Engineer: The target is endoribonuclease YbeY from Candidatus Yanofskybacteria.

Target sequence: MLDLTFNNLTADKKYGIGFFKKTIGAAIKEAGLRSAGVELSINLVGEGRIRSLNKKYRGKNKTTDVLSFPLQEKLDAKALKGGILSLGDIFLSLPVAKKYAARQGVGLDYEVSFLTVHGFLHLLGYDHEKSSLEKQKMFSLQDKILNKLDF

Starting minibinder: QPEPEFVSEAIDAHLYRAVKFFAVKNGISEREFSEFWDFVMEKAGTPEAKYWISIDEELIRALYEEFKRSR

A model of the two together, with the target as the first chain:
């Protein structure tokens, strides 16, 4: 079961809750969470709001593409067996996603899904600061999830 | 107050995606991809990486040529 709260705080209404339910649903399946209840929020914001969040919570006065705020410090196997996982919040900057999609020659739907999956894996406690191997494991899973989605 | 553990992880994820696309496009073996990825991560840790504004094929090709010279 997925309980997704969706807030669009931008003027661009292209993406609705259905788009993100598909993306998160694929991520839940590939991450092996199908038997758990999962809840999280996804919040679309502009460059200014995400810069403010980045400054306040990360100490960086720079815009960014996605920020994740986990409610769980660690997800262990016991937390993943059943019940409801309250994962936290994802903030995604739609203007930044548009910029990166154009620069990298990829479709906007792909980039928005890419950033959503990236933020979701952070909520699950994937941590790529530790080693090159841990980065590769996270990004390989991210790649697998995105390959299950139609673009 | 603790420093945030995550600088935007999207830059590293975008680097991985770009390096992976480059490797597939150019027929680079899995072994060489792994060595090149380690090289890219080493370079991403240097002060010069703050000037990597665009993660595009031009950047990855330049890094690959540097990687090949360093072998």
């Amino acid at each position: 079961m997925l309980d997704l709260t969706f807030n669009n705080l931008t003027a661009d209404k292209k993406y609705g809750i259905g788009f993100f339910k598909k993306t998160i649903g694929a991520a839940i399946k590939e991450a092996g969470l199908r038997s758990a209840g999962v809840e999280l929020s996804i919040n679309l914001v502009g460059e200014g709001r995400i810069r403010s969040l980045n400054k306040k919570y990360r100490g960086k006065n720079k815009t960014t593409d996605v920020l994740s705020f986990p409610l769980q410090e660690k997800l262990d196997a016991k937390a993943l067996k059943g019940g409801i996982l309250s994962l936290g919040d994802i903030f995604l900057s739609l203007p930044v996603a548009k910029k990166y999609a154009a620069r990298q020659g990829v479709g906007l739907d792909y980039e928005v899904s890419f950033l959503t999956v990236h933020g979701f894996l952070h909520l699950l406690g994937y941590d790529h600061e530790k080693s090159s191997l841990e980065k590769q494991k996270m990004f390989s899973l991210q790649d697998k999830i995105l390959n299950k989605l139609d673009f | 107050q603790p420093e945030p553990e995550f600088v935007s992880e999207a830059i590293d994820a975008h680097l991985y995606r770009a390096v992976k696309f480059f490797a597939v496009k150019n027929g680079i073996s899995e072994r060489e991809f792994s060595e090149f990825w380690d090289f890219v991560m080493e370079k991403a840790g240097t002060p010069e990486a703050k000037y990597w504004i665009s993660i595009d094929e031009e950047l990855i090709r330049a890094l690959y040529e540097e990687f090949k010279r360093s072998r």

Analyst: All structures and binding effects here are computed predictions, not laboratory measurements.

Engineer: The binder's loop residue V7 rests against the target's K60. Does V7E bring stronger predicted binding than the starting design?

Analyst: Yes, stronger binding is predicted. E7 packs against the target's K62 and forms a salt bridge with it, while its backbone hydrogen-bonds to T63 and T64. An acidic side chain probably suits this lysine-bearing target loop better than valine. V7E carries forward as the reference, our best design so far.

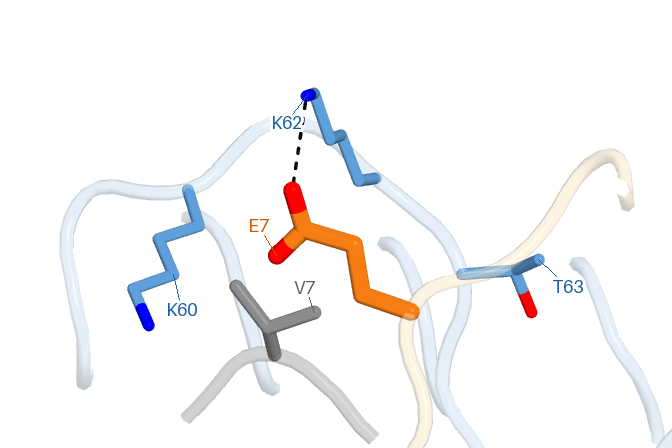
V7E near the target's K60, K62 and T63, with the old binder overlaid on the new pose, the old side chain gray, the new one orange and target residues blue. Only one of the repeated predictions is pictured each time, with dashes for its possible hydrogen bonds; only those that persist from model to model count as bonds in the text.

Engineer: The binder's E3, also in a loop, has no lasting contact with the target. After E3P, does predicted binding go down?

Analyst: No, it stays about level. P3 makes no lasting contact either, so the position seems to matter little. The reference keeps E3.

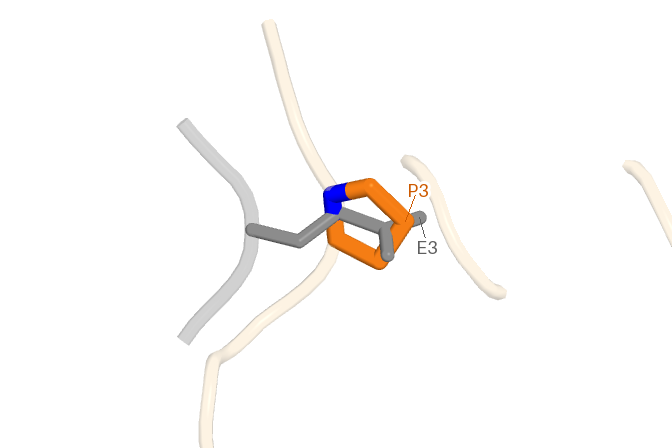
E3P, with no target residue close enough to draw.

Engineer: S54, in a later binder loop, only grazes the target's R103 and Q104. Is the S54P variant predicted to bind more strongly?

Analyst: Yes, it appears to. P54 packs against Q104, and the binder's I53 and R17 gain contacts with the target's Y100 and D143, respectively. Proline restricts the backbone and may hold the loop in a shape that fits this target helix. S54P joins V7E in the reference.

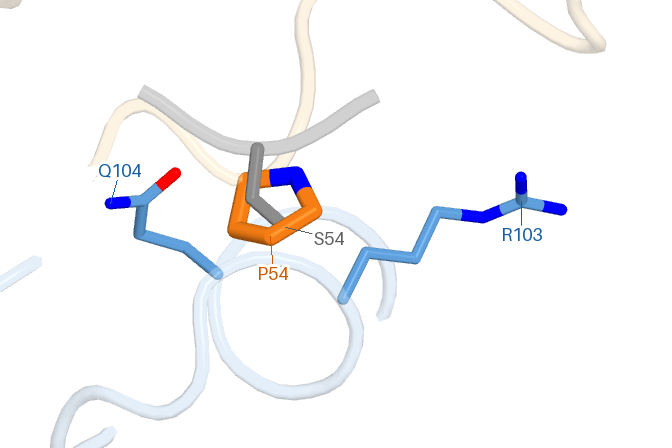
S54P beside the target's R103 and Q104.

Engineer: R31, in the binder's second helix, has no steady contact with the target. Were the binder to carry R31K, how would it fare?

Analyst: Likely on par with the reference in predicted binding. Lysine keeps the positive charge and likewise finds no steady partner. R31 stays.

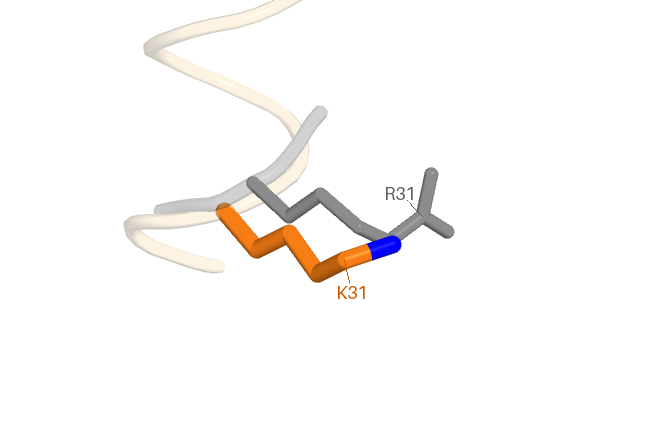
R31K, with no target residue within drawing range.

Engineer: The binder's loop residue F6 lies against the target's T63, V96 and Y100. True or false: with F6R, predicted binding falls below the reference.

Analyst: True, and by a wide margin. R6 merely brushes the target's R103. The binder also loses E5's salt bridge to the target's K99 and E7's backbone bond to T63. Arginine probably replaces the ring poorly on this largely nonpolar patch, and it brings positive charge near K99 and R103. F6 stays.

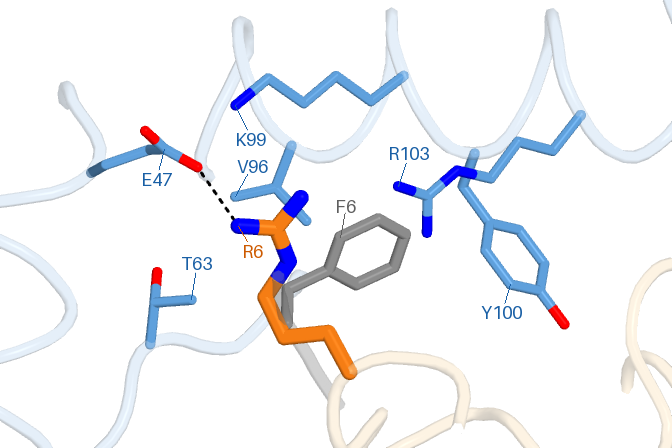
F6R among the target's E47, T63, V96, K99, Y100 and R103.

Engineer: The binder's E7 has its packing and salt bridge with K62, plus backbone bonds to T63 and T64. Does E7N strengthen predicted binding?

Analyst: No, it weakens greatly. N7 keeps the backbone bonds but loses hold of K62, and the binder's E5 loses its salt bridge to K99. Backbone bonding alone seems insufficient, which points to glutamate's charge and reach. E7 stays.

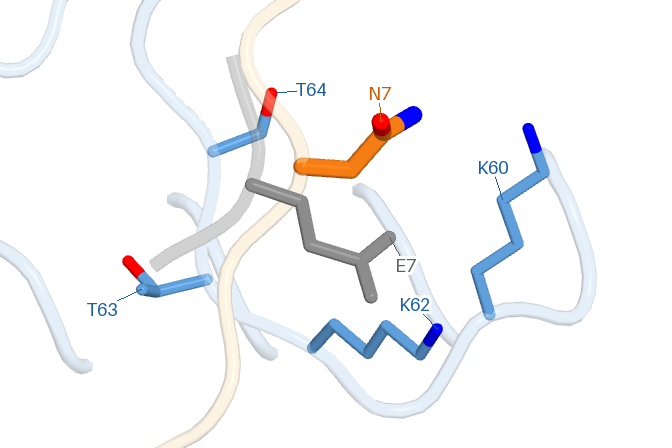
E7N with the target's K60, K62, T63 and T64.

Engineer: The binder's A10, just before its first helix, sits against the target's F114 and H118. Does predicted binding drop after A10P?

Analyst: Yes, steeply. No reliable bound arrangement emerges, so there are no new contacts to interpret. Proline may crowd this spot or distort the backbone, but that is conjecture. A10 stays.

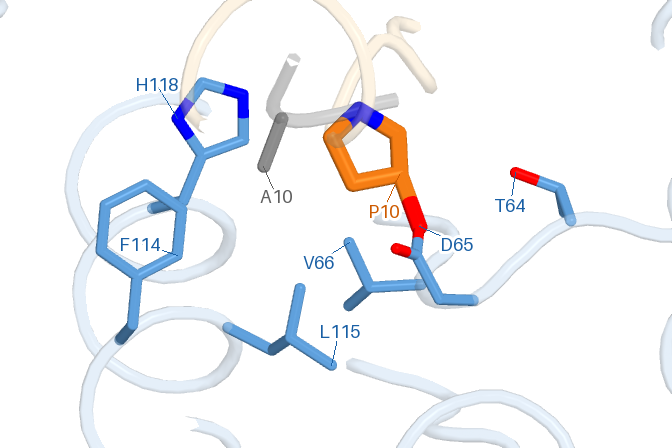
A10P with the target's T64, D65, V66, F114, L115 and H118.

Engineer: Back to the binder's E7, which engages K62 and bonds to T63 and T64. Is the E7P variant predicted to bind more strongly?

Analyst: No, it appears to bind more weakly. P7 packs against T63 but gives up the K62 salt bridge and the backbone bonds, and E5 again loses K99. Proline has neither a charge nor a backbone amide hydrogen, which plausibly accounts for the losses at position 7. The reference is unchanged.

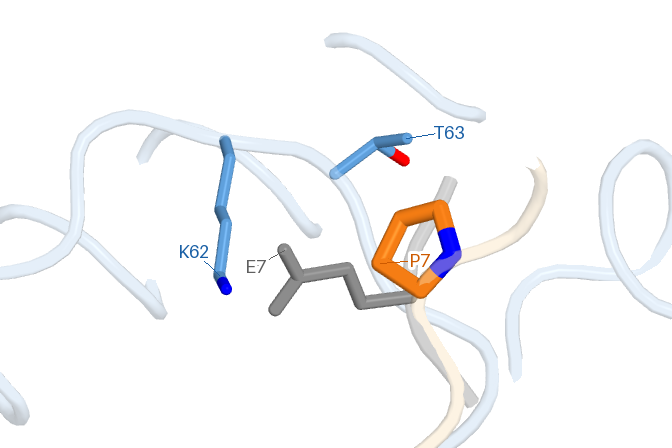
E7P beside the target's K62 and T63.

Engineer: And if that same glutamate, with its K62 salt bridge and backbone bonds, were changed by E7H, how would the design fare?

Analyst: Likely worse than the reference in predicted binding. H7 still touches K62 and bonds to T64, but the K62 salt bridge, the T63 bond and the E5–K99 pairing go. The binder's E9 also comes near the target's like-charged E129. Every replacement for E7 loses its charge pairing, the likely common cause, though the contacts don't explain why asparagine fares worst. E7 remains.

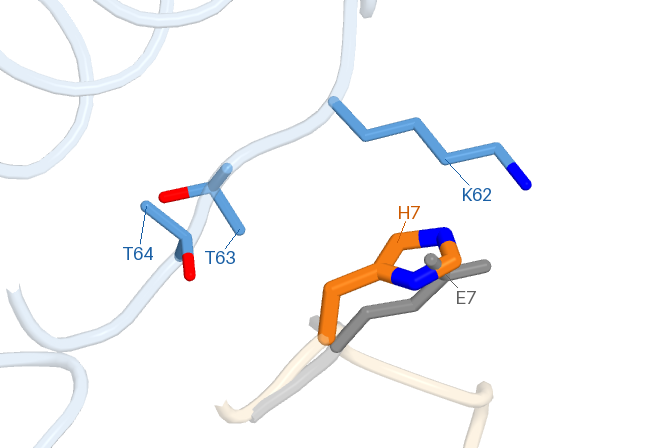
E7H with the target's K62, T63 and T64.

Engineer: H14, in the binder's first helix, packs against the target's Y100 and F114 and hydrogen-bonds to E111. True or false: H14M lowers predicted binding.

Analyst: True, it binds less well in the prediction. M14 keeps the aromatic neighbors but cannot supply the bond to E111. Elsewhere, the binder's E7 loses its K62 packing and T63 bond, and its D38 loses a bond to S132. The site seems to want a polar group as well as bulk. H14 stays.

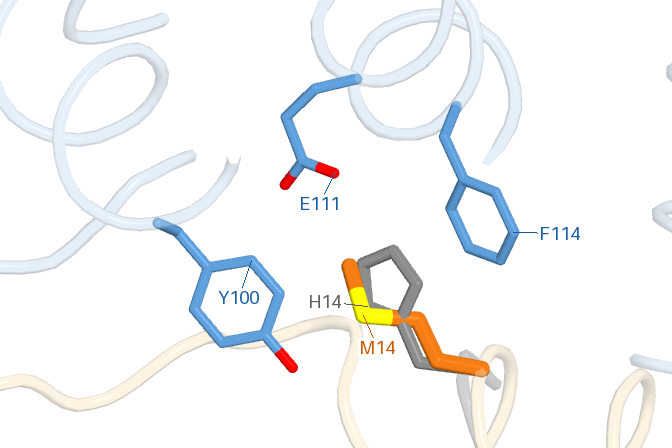
H14M with the target's Y100, E111 and F114.

Engineer: On the same binder helix, Y16 lies against the target's F139 and S140. Does Y16L give stronger predicted binding?

Analyst: No, it gives far weaker binding in the model. L16 touches Q136 and F139 but not S140. The binder's W37 loses F139, and its R17 loses L146 while gaining Y110. A branched leucine probably cannot stand in for a flat ring in the packing around F139. Y16 stays.

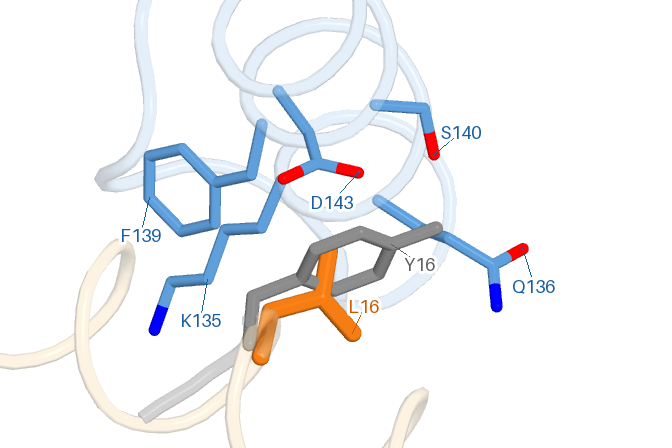
Y16L with the target's K135, Q136, F139, S140 and D143.

Engineer: The binder's D12, near the start of that helix, also touches F139. Does predicted binding go down with D12P?

Analyst: Yes, it goes down. P12 still packs against F139, and the binder's I11 gains the target's Y100, so the contact changes don't explain the decline. One possibility is the loss of negative charge near the target's K135, which D12 pairs with in the starting design. D12 stays.

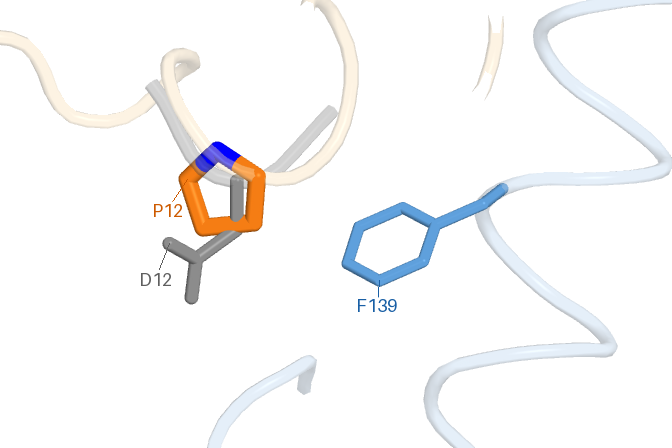
D12P beside the target's F139.

Engineer: Returning to the binder's F6, on T63, V96 and Y100, is the F6Y variant predicted to bind more strongly?

Analyst: No, it appears comparable. Y6 meets the same residues. Set beside arginine, this suggests that the ring does the work and the hydroxyl is merely tolerated. The reference keeps F6.

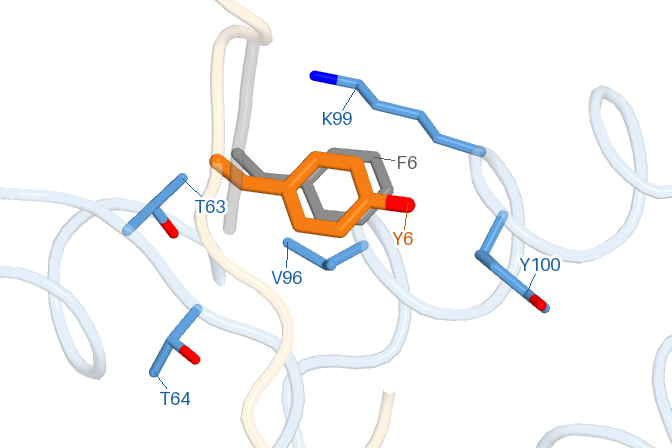
F6Y with the target's T63, T64, V96, K99 and Y100.

Engineer: The binder's P54 rests on the target's Q104. How would a design carrying P54E fare?

Analyst: Likely worse than the reference in predicted binding, even though E54 packs against R103 and forms a salt bridge with it. The binder's early loop rearranges: E5 loses K99, F6 loses Y100, and E7 loses its K62 packing while pairing with K60. As with serine, a more flexible backbone may cost more than the side chain offers. P54 stays.

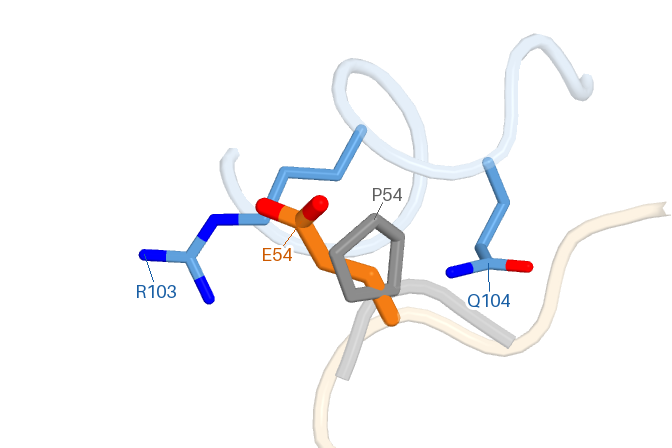
P54E beside the target's R103 and Q104, with the old binder overlaid on the new pose.

Engineer: W37, in the binder's second helix, contacts the target's F139. True or false: with W37F, predicted binding falls short of the reference.

Analyst: False; it is predicted to bind better. F37 packs against K135 and Q136 as well as F139. The binder's S34 and D38 gain hydrogen bonds to Q136, although R17 loses its packing against D143. The smaller ring may let this helix settle more snugly against the target. W37F joins V7E and S54P in the reference.

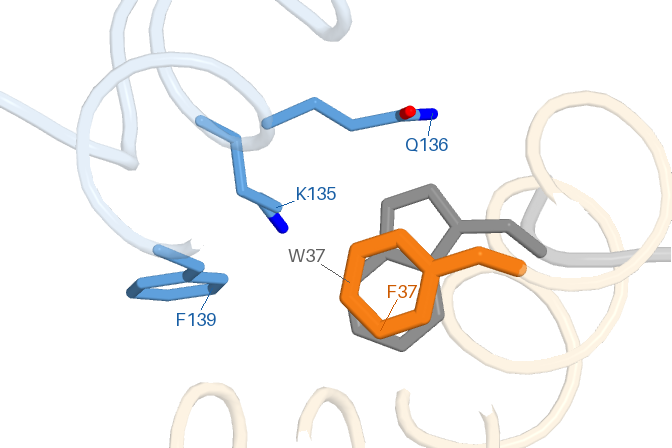
W37F with the target's K135, Q136 and F139.

Engineer: In this reference, the binder's Y16 still lies on F139 and S140. Does Y16W strengthen predicted binding?

Analyst: No, it roughly matches the reference. W16 keeps those contacts and reaches D143, but the binder's D12 loses a salt bridge to K135 and its S34 loses its bonding to Q136. The gains and losses may cancel. Y16 stays.

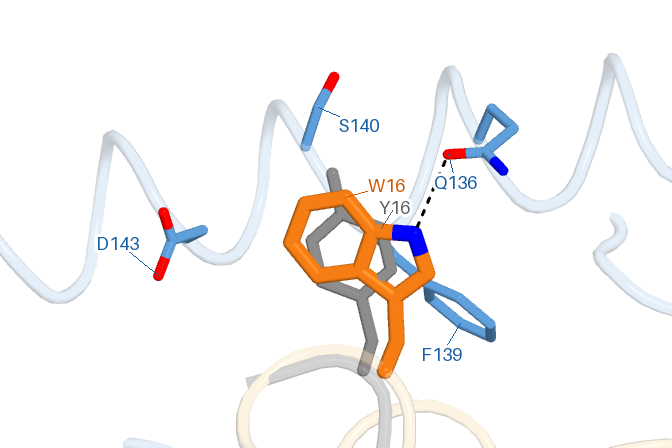
Y16W with the target's Q136, F139, S140 and D143.

Engineer: Take the same tyrosine on F139 and S140. Does predicted binding drop after Y16F?

Analyst: No, it holds about level. F16 keeps those partners and also touches Q136. The hydroxyl seems dispensable, and the comparison with tryptophan and leucine suggests that an aromatic ring is what counts. The reference keeps Y16.

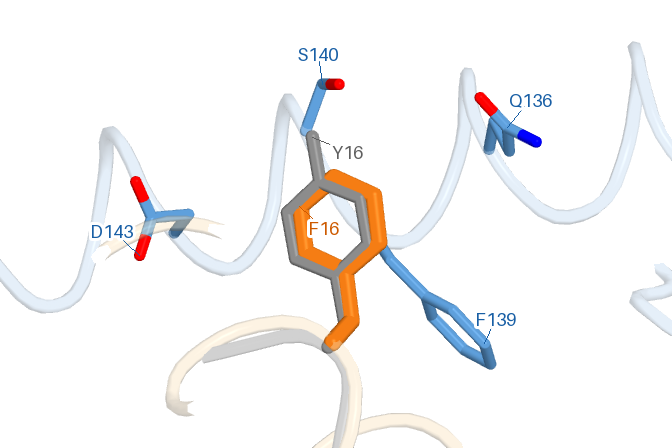
Y16F with the target's Q136, F139, S140 and D143.

Engineer: The binder's F37 sits against K135, Q136 and F139. Is the F37Y variant predicted to bind more strongly?

Analyst: No, it appears to bind more weakly. Y37 retains Q136 and F139 but loses K135, while the binder's Y16 picks up Q136. Tyrosine and tryptophan are both larger and more polar than phenylalanine, and neither packs against K135, so a compact nonpolar ring seems to fit best. F37 stays.

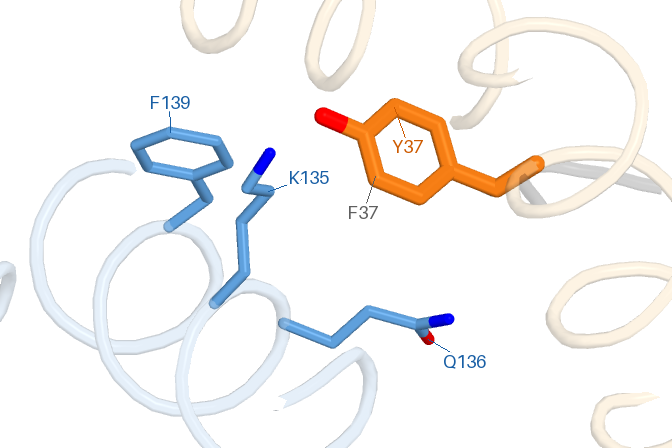
F37Y with the target's K135, Q136 and F139.

Engineer: Which design comes out best overall?

Analyst: The one carrying V7E, S54P and W37F. It is predicted to bind far better than the starting design, and its interface is modelled with confidence.

Final sequence: QPEPEFESEAIDAHLYRAVKFFAVKNGISEREFSEFFDFVMEKAGTPEAKYWIPIDEELIRALYEEFKRSR

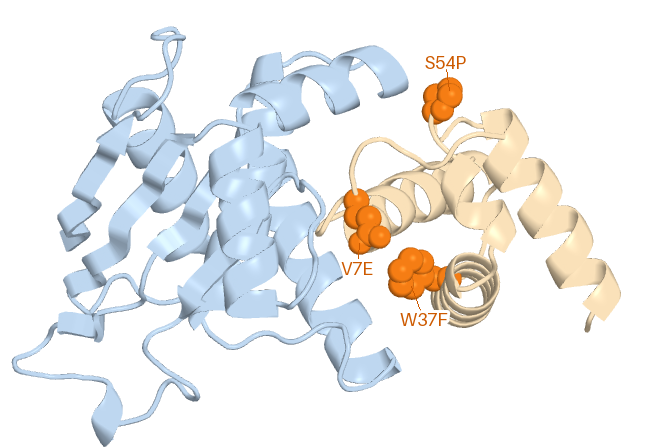
The whole final complex, with the target pale blue, the binder pale orange and side chains that differ from the start shown as orange spheres.

Engineer: What does this target want from a binder?

Analyst: In the binder's early loop, the predictions favor phenylalanine or tyrosine at 6, against the target's T63, V96 and Y100. They favor glutamate at 7, beside K62 and with its backbone bonded to T63 and T64, although its salt bridge does not persist in the final model. Alanine at 10 fits against F114 and H118.

In the helices, they favor histidine at 14, which both packs against Y100 and F114 and bonds to E111. Around the target's F139, they favor aspartate at 12, an aromatic ring at 16 and phenylalanine at 37. Proline suits 54, against Q104, while the mutations tried at 3 and 31 make little difference.

The predictions argue against arginine at 6, uncharged replacements at 7, proline at 10 or 12, methionine at 14, leucine at 16 and larger rings at 37. Glutamate at 54 is disfavored too, a sign that a new salt bridge need not help when contacts elsewhere give way.